# Substitutions in a minibinder against an ASCH domain protein

The target, an ASCH domain-containing protein from Enterobacterales: MKALSIRQPWAWLITHGHKDIENRSWNTHQRGPVLIHASAQLASKADMEKAKEILRAKFGHSLMLPERKYFSYGAIVGVATITDCVEESDSPWFFGPKGFTLADAKTLKPVSIRGRLSFFETGLRPHAVFNLLVPNEHTDDTEIKAACFQGK

The starting binder, 93 residues long: QRRRPPRLLTVEQIIEEFFEQVKEFLKDQGFNLDNNPEEQRVLRRMVRALVARKRRRFGGGKELYDADDFLDDDQHDEEFLQEVLREMRRRRQ

This is the structural model for those sequences.
């Protein structure tokens, strides 16, 4: 499955279902599921304050972002579905000039991987049952069930 | 976090890897450079300039650099991709 590298805190906000659009300067025809890769770049103080301001305006004081040091970095952290590429949006998360609209976001157990430009192929896919990544050719769940402790 | 040692590369190896990634991106944007040596030469010059700017942030003059410091920098890369797209549009118009 292809991934997109996104800097924190934006990757966290996407995978937790709070941020419904990814801002880019370029168009895409990519649609459907995409892995969310958290960039290795430390979340900036400016971006943290911007995210907190939007969260406060939208949700009041009830939602707190993790501190910058507690984010996952340089890893796939979730999956979302790209539904459209737009140049206008009413989303408080839209900064433009273009946006990839996102649906069905969820967190996955982090897997350390190097980021690349644009969409990049990982050779990985989300497991159908567990919230973790497997190689595309994966067919045997025995070790996953043992590692996830019995009963998940 | 880090499950393996850093991938250490020379400046020229980083330039080549960046060049191939940007060329693939341009193909997805409708700019196929495979049979255009002039556009490839221009792109390589632009990538070299970007890598030189990044290199100054990490202590210029090293023989080897951590590839992830150069290749996983989405903010600067986003500005660069916009610059490259503008240049490719200009040359074809």
């Amino acid at each position: 499955m292809k991934a997109l590298s996104i800097r924190q805190p934006w990757a966290w906000l996407i995978t937790h279902g709070h941020k419904d659009i990814e801002n880019r300067s370029w168009n895409t025809h990519q649609r459907g599921p995409v892995l969310i890769h958290a960039s290795a770049q430390l979340a900036s103080k400016a971006d943290m304050e911007k995210a907190k301001e939007i969260l406060r305006a939208k949700f009041g004081h009830s939602l707190m972002l993790p501190e910058r040091k507690y984010f996952s970095y340089g890893a796939i952290v979730g999956v979302a579905t790209i539904t459209d590429c737009v140049e206008e949006s009413d989303s408080p998360w839209f900064f433009g000039p273009k946006g990839f609209t996102l649906a069905d976001a969820k967190t996955l157990k982090p897997v350390s991987i190097r980021g690349r430009l644009s969409f990049f192929e990982t050779g990985l896919r989300p497991h159908a049952v567990f919230n973790l990544l497997v190689p595309n050719e994966h067919t045997d769940d025995t070790e996953i069930k043992a590692a996830c402790f019995q009963g998940k | 976090q880090r499950r393996r040692p850093p991938r250490l590369l020379t400046v020229e190896q980083i330039i080549e890897e960046f060049f191939e990634q940007v060329k693939e991106f341009l193909k997805d944007q409708g700019f196929n450079l495979d049979n255009n040596p002039e556009e490839q030469r221009v792109l390589r010059r632009m990538v070299r300039a970007l890598v030189a700017r990044k290199r100054r942030r990490f202590g210029g003059g090293k023989e080897l650099y951590d590839a992830d410091d150069f290749l996983d920098d989405d903010q600067h890369d986003e500005e660069f991709l916009q610059e490259v797209l503008r240049e490719m549009r200009r040359r074809r118009q």

The site consists mostly of target loops, including Ser25–Asn27, Ser39–Gln41 and Ser112–Ser118, with the target's Ser5 and Arg24 on strands. Below, target residues are marked as such, and all others belong to the binder.

All structures and outcomes here are computed, with no measured affinities behind them. Each variant is made from, and compared with, the best design so far, called the incumbent.

## 1. Position 82

Gln82, in helix 4, rests against target Ser25. Is binding preserved with glutamate in place of Gln82?

Result: Yes, predicted binding is essentially preserved, and the incumbent stays. Glutamate makes the same contact, although Glu78 loses a hydrogen bond to the backbone of target Ser25.

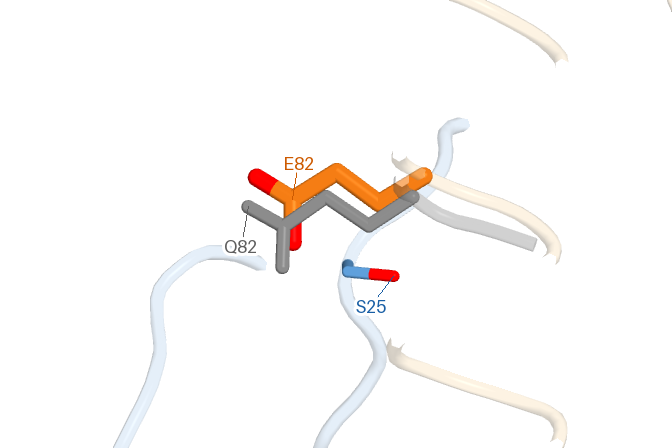
Glutamate (orange) in place of Gln82 (gray), beside target Ser25 (blue). Dashes in these pictures mark polar contacts in a single prediction; the text counts only contacts that most of the models share.

## 2. Positions 29 and 82

Gln29, in helix 1, hydrogen-bonds to the backbone of target Asn27, while Gln82 touches target Ser25. True or false: tyrosine in place of Gln29, with methionine in place of Gln82, would favor binding.

Result: False; the pair is predicted to disfavor binding and is dropped. Tyrosine keeps the bond and methionine adds contact with target Trp26, so the contacts do not explain the decline.

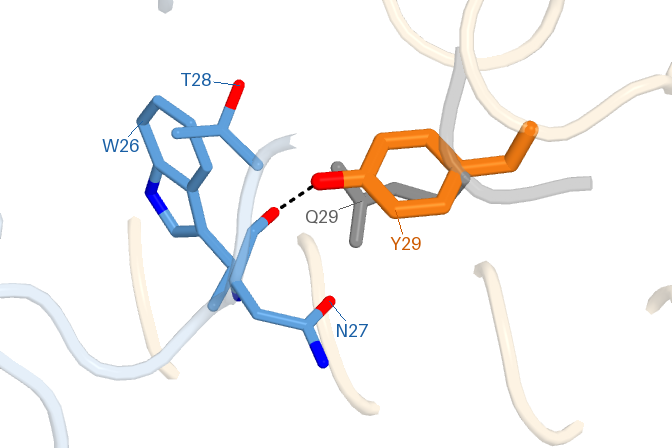
Tyrosine in place of Gln29, with target Trp26, Asn27 and Thr28.

## 3. Position 73

Asp73, in helix 3, grazes target Gln41. Does glutamate in place of Asp73 make a poorer binder?

Result: No, an equivalent one in the model, so the incumbent remains. The longer acid still only brushes target Gln41, and Asp72 loses its bond to the backbone of target Ala40.

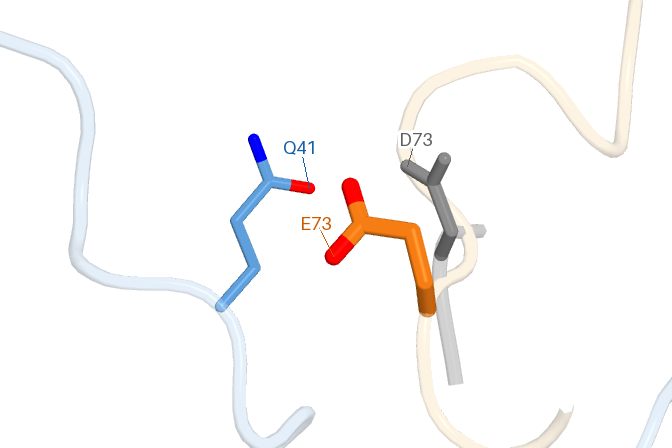
Glutamate in place of Asp73, near target Gln41.

## 4. Positions 78 and 82

In helix 4, Glu78 forms a salt bridge with target Arg24 and hydrogen-bonds to target Ser25 and Trp26; Gln82 touches that serine. Choose a label for aspartate in place of Glu78 with glutamate in place of Gln82: beneficial, detrimental or neutral.

Result: Beneficial, as predicted here, and both are carried forward. Asp78 gives up the salt bridge but keeps the hydrogen bonds and lies against target Arg24 and Ser25. Glu82 still touches the serine, and Leu81 gains contact with target Trp26. Since Glu82 alone is neutral, the shorter acid at 78 probably helps through a closer fit, though the two may cooperate.

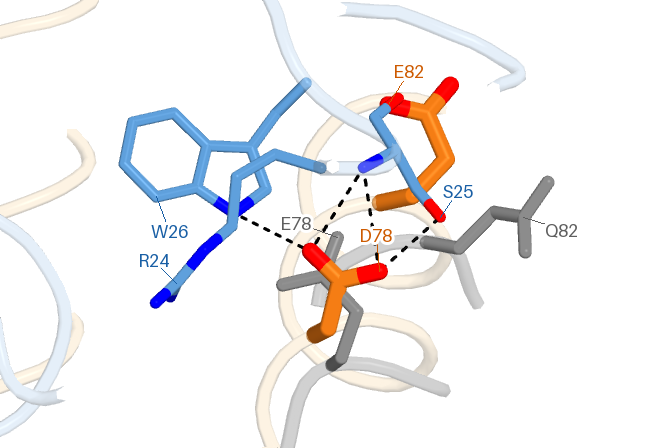
Aspartate in place of Glu78 and glutamate in place of Gln82, with target Arg24, Ser25 and Trp26.

## 5. Position 74

Asp74, in helix 3, hydrogen-bonds to the backbone of target Arg7. Does serine in place of Asp74 make the association less stable?

Result: No, computed stability is about the same, and the incumbent stands. Serine only skims the target, and the salt bridge from Glu24 to target Arg116 disappears. Neither lost interaction seems essential.

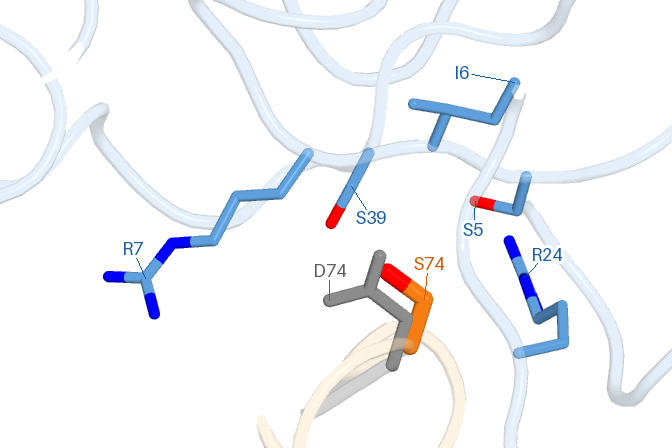
Serine in place of Asp74, with target Ser5, Ile6, Arg7, Arg24 and Ser39.

## 6. Position 25

Phe25, in helix 1, lies against target Trp26 and Ser118. With methionine in place of Phe25, would binding suffer?

Result: Yes, predicted binding suffers, so Phe25 stays. Methionine reaches target Ser118 but loses the tryptophan. A flexible chain is probably a poor substitute for a broad aromatic face.

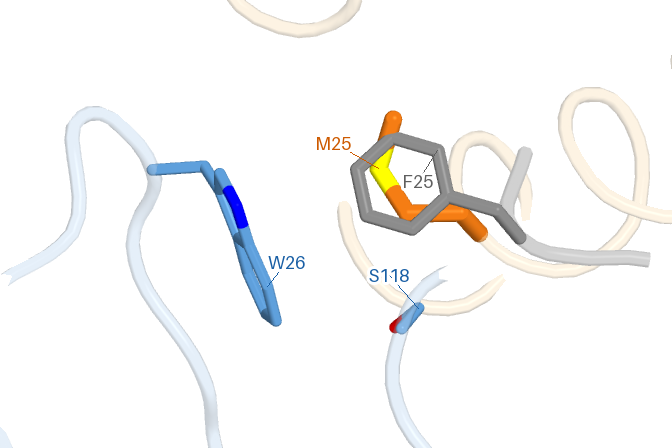
Methionine in place of Phe25, with target Trp26 and Ser118.

## 7. Position 72

Asp72, in helix 3, hydrogen-bonds to target Ser5, Ser39, Ala40 and Gln41. Is binding preserved with glutamate in place of Asp72?

Result: Yes, essentially preserved in the prediction, leaving the incumbent unchanged. Glutamate loses both serines, keeps the other partners and bonds to the backbone of target Gly115, which may compensate.

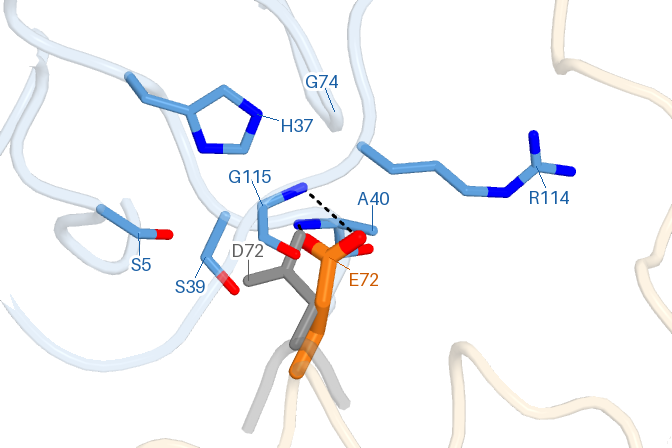
Glutamate in place of Asp72, with target residues including Ser5, Ser39, Ala40 and Gly115.

## 8. Position 25

The ring of Phe25 meets target Trp26 and Ser118. True or false: leucine in place of Phe25 would favor binding.

Result: False; it is predicted to disfavor binding strongly and is discarded. Leucine retains only target Ser118, and Glu24 loses its salt bridge to target Arg116. Hydrophobicity alone appears insufficient here.

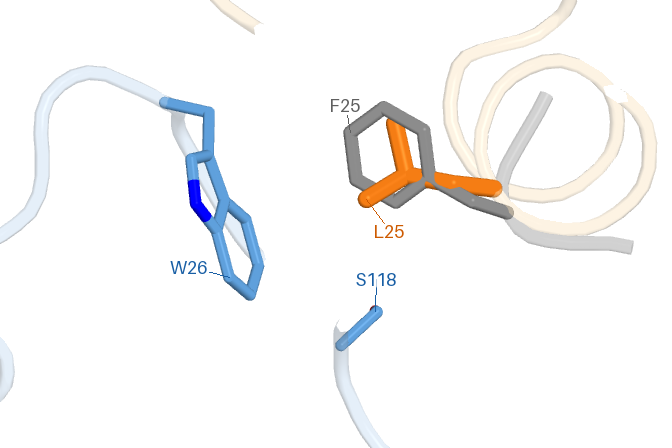
Leucine in place of Phe25, with target Trp26 and Ser118.

## 9. Positions 73 and 78

Asp73 now rests on target Gln41, and Asp78 engages target Arg24, Ser25 and Trp26. Does asparagine in place of Asp73, with histidine in place of Asp78, make a poorer binder?

Result: Yes, a far poorer one in the model, and neither is kept. Asn73 has no lasting contact, while Leu81 picks up target Leu117. His78 bonds to target Arg24 and, through its own backbone, target Ser25, but the aspartate's side-chain bonds are gone. That loss is a plausible cause, though neither substitution is tested alone.

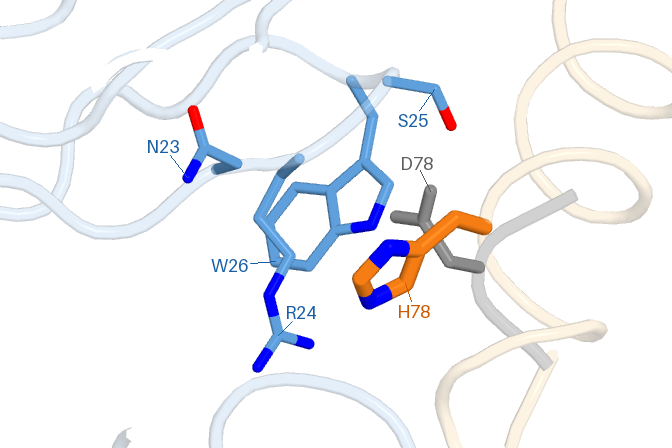
Histidine in place of Asp78, with target Asn23 through Trp26.

## 10. Positions 7 and 25

The binder's Arg7, in a loop, touches the similarly charged target Arg114; Phe25 contacts target Trp26 and Ser118. Is threonine in place of Arg7, with leucine in place of Phe25, beneficial, detrimental or neutral?

Result: Detrimental to predicted binding, so both are dropped. Thr7 removes the like-charge pairing and hardly reaches the arginine. Leucine touches both of the ring's partners this time, suggesting that mere contact cannot replace aromatic packing. Threonine's own effect is not tested separately.

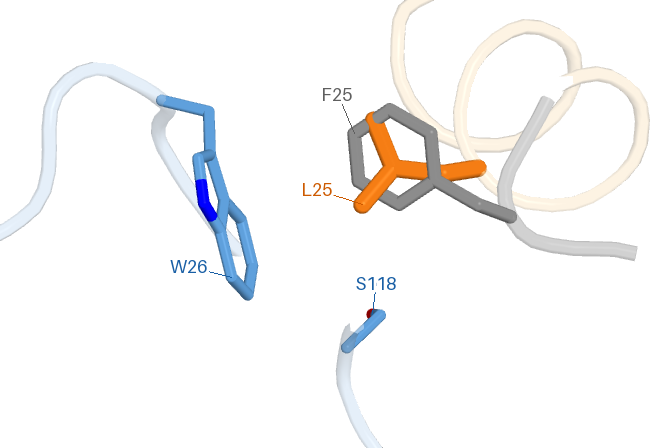
Leucine in place of Phe25 in the double variant, with target Trp26 and Ser118.

## 11. Position 74

Asp74 still bonds to the backbone of target Arg7. Does phenylalanine in place of Asp74 make the association less stable?

Result: No, the modelled association becomes more stable, and this variant is the new incumbent. Phe74 makes no persistent target contact, so its effect is probably indirect. Val22 and Phe25 gain contact with target Leu117, and Asp72 bonds to the backbone of target Gln41. Meanwhile Arg4 loses target Gly74, Phe25 loses target Ser118, and Asp77 loses target Leu117.

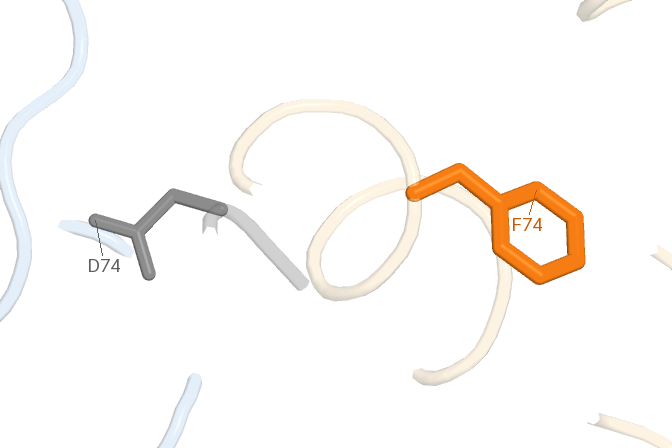
Phenylalanine in place of Asp74, with the old binder overlaid on the new pose and no target residue close enough to draw.

## 12. Position 73

Asp73 now forms a salt bridge with target Arg7. With histidine in place of Asp73, would binding suffer?

Result: No, it is expected to hold steady, and the incumbent remains. Histidine trades the bridge for contact with target Gln41; Arg4 gains target Ser112, and Phe18 loses target Leu117. The bridge appears dispensable.

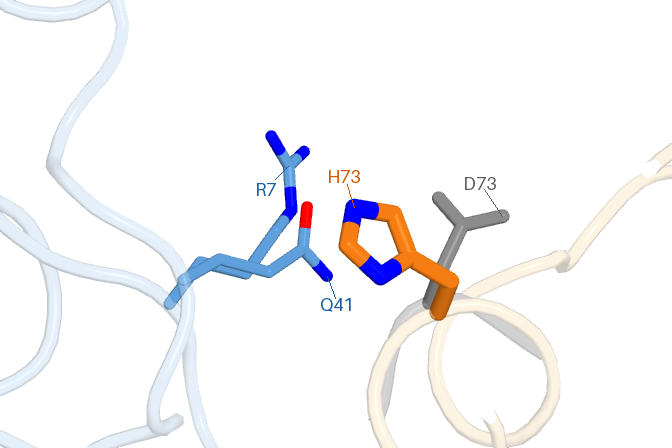
Histidine in place of Asp73, with target Arg7 and Gln41.

## 13. Position 21

Gln21, in helix 1, lies along target Arg116 and Leu117 and hydrogen-bonds to the latter's backbone. Is binding preserved with glutamate in place of Gln21?

Result: Yes, predicted binding is essentially preserved, and Gln21 stays. Glutamate makes the same contacts, suggesting that shape and hydrogen bonding matter more than charge.

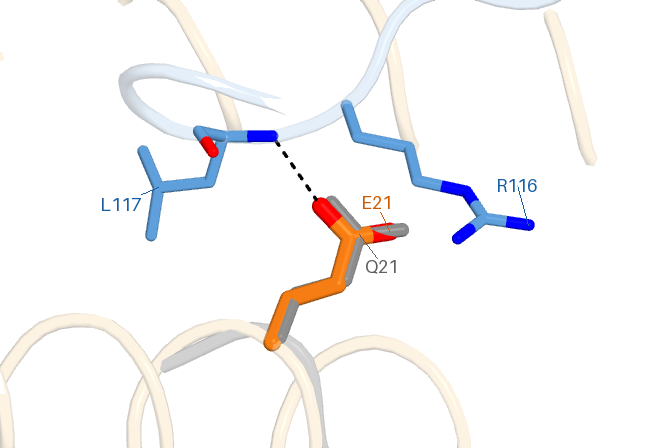
Glutamate in place of Gln21, with target Arg116 and Leu117.

## 14. Position 74

Phe74 has no lasting contact with the target. True or false: leucine in place of Phe74 would favor binding.

Result: True in the prediction, and Leu74 is carried forward. It also lacks a steady partner, so contacts do not explain the gain. A nonpolar residue may help position helix 3, with leucine suiting a helix better than phenylalanine.

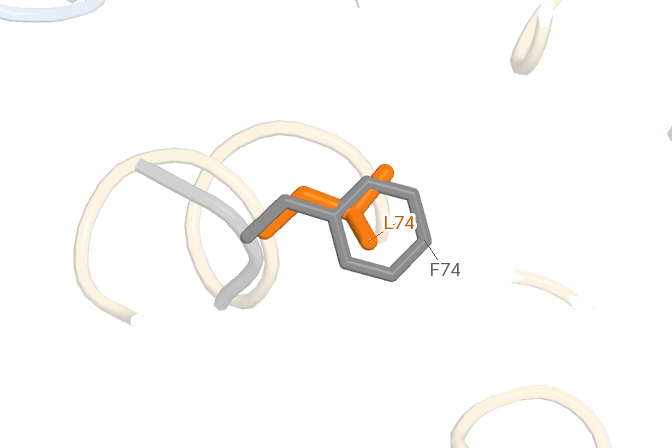
Leucine in place of Phe74, with no target residue near enough to show.

## 15. Position 21

Gln21 touches target Arg116 and bonds to the backbone of target Leu117. Does phenylalanine in place of Gln21 make a poorer binder?

Result: Yes, a far poorer predicted binder, which is set aside. Its placement is too uncertain to read contacts from. The ring cannot make glutamine's hydrogen bond and may be too bulky.

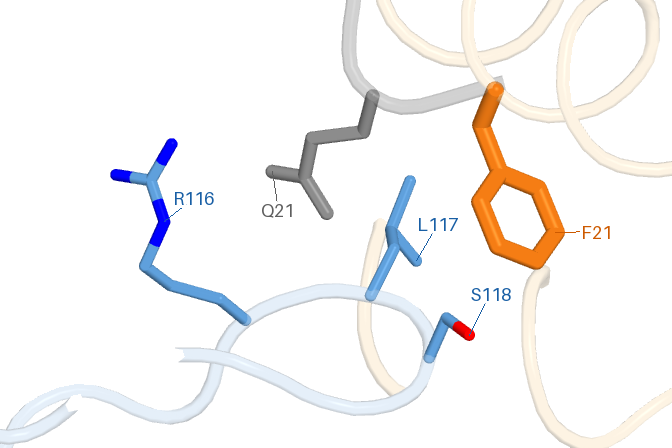
Phenylalanine in place of Gln21, with target Arg116, Leu117 and Ser118.

## 16. Positions 22 and 78

Val22, in helix 1, touches target Leu117; Asp78 engages target Arg24 through Trp26. Choose a label for glycine in place of Val22 with asparagine in place of Asp78: beneficial, detrimental or neutral.

Result: Detrimental in the model, and neither is kept. Gly22 scarcely reaches target Leu117 and Asn78 only grazes target Ser25, although Arg4 regains target Gly74 and Asp72 settles against target Gln41. Lost packing, a looser helix or lost hydrogen bonds could each be responsible.

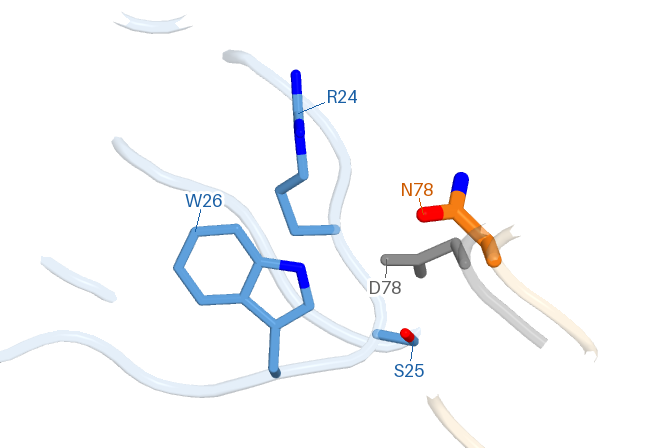
Asparagine in place of Asp78, with target Arg24, Ser25 and Trp26.

## 17. Position 76

His76, in helix 3, hydrogen-bonds to target Ser5 and nestles among target Ser5, Ile6, Arg7 and Ser39. With tyrosine in place of His76, would binding suffer?

Result: Yes, computed binding suffers, so His76 stays. Tyrosine bonds to the target backbone from Ser5 to Arg7 but stops packing against either serine. Asp72 also loses target Ala40 and its packing against target Ser39. The larger ring probably disturbs this neighboring network.

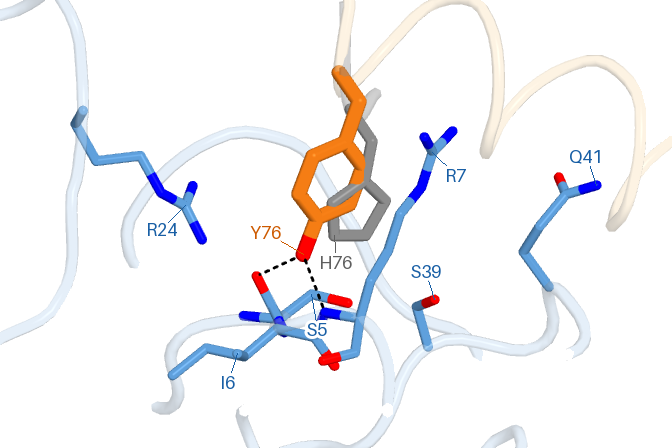
Tyrosine in place of His76, with target residues including Ser5, Ile6, Arg7 and Ser39.

## What the target wants

The best design overall is variant 14: QRRRPPRLLTVEQIIEEFFEQVKEFLKDQGFNLDNNPEEQRVLRRMVRALVARKRRRFGGGKELYDADDFLDDLQHDDEFLEEVLREMRRRRQ

It carries leucine in place of Asp74, aspartate in place of Glu78 and glutamate in place of Gln82. It is predicted to bind far better than the start, with a confidently modelled interface.

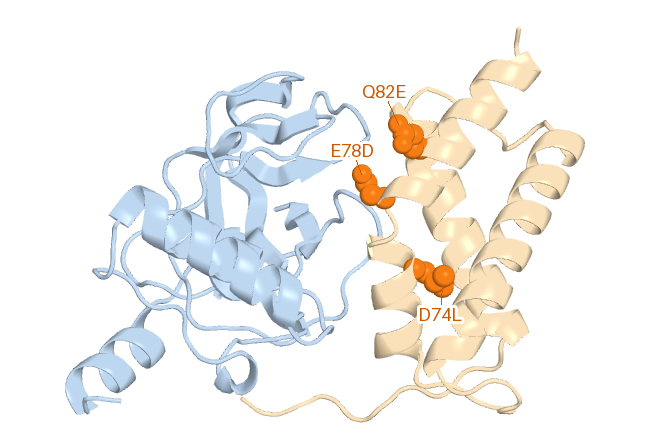
The final complex, with the target pale blue, the binder pale orange and the substituted side chains as orange spheres.

In helix 1, the predictions favor an aromatic ring at 25 against target Trp26, with Phe18 and Val22 joining it around target Leu117. Position 21 suits glutamine or glutamate, either of which bonds to the target backbone.

In helices 3 and 4, they favor an acid at 72 beside target Ala40, histidine at 76 beside target Ser5, and aspartate at 78 for bonding to target Ser25 and Trp26, although 78 is only ever changed alongside another position. Leucine is preferred at 74 despite lacking steady target contact. Position 73 tolerates glutamate or histidine, and 82 takes glutamine or glutamate.

The predictions argue against aliphatic replacements for Phe25, a bulky ring at 21, a larger ring at 76 and, less certainly, removing the acid at 78. Overall, they favor close fit and well-placed hydrogen bonds over the preservation of individual salt bridges.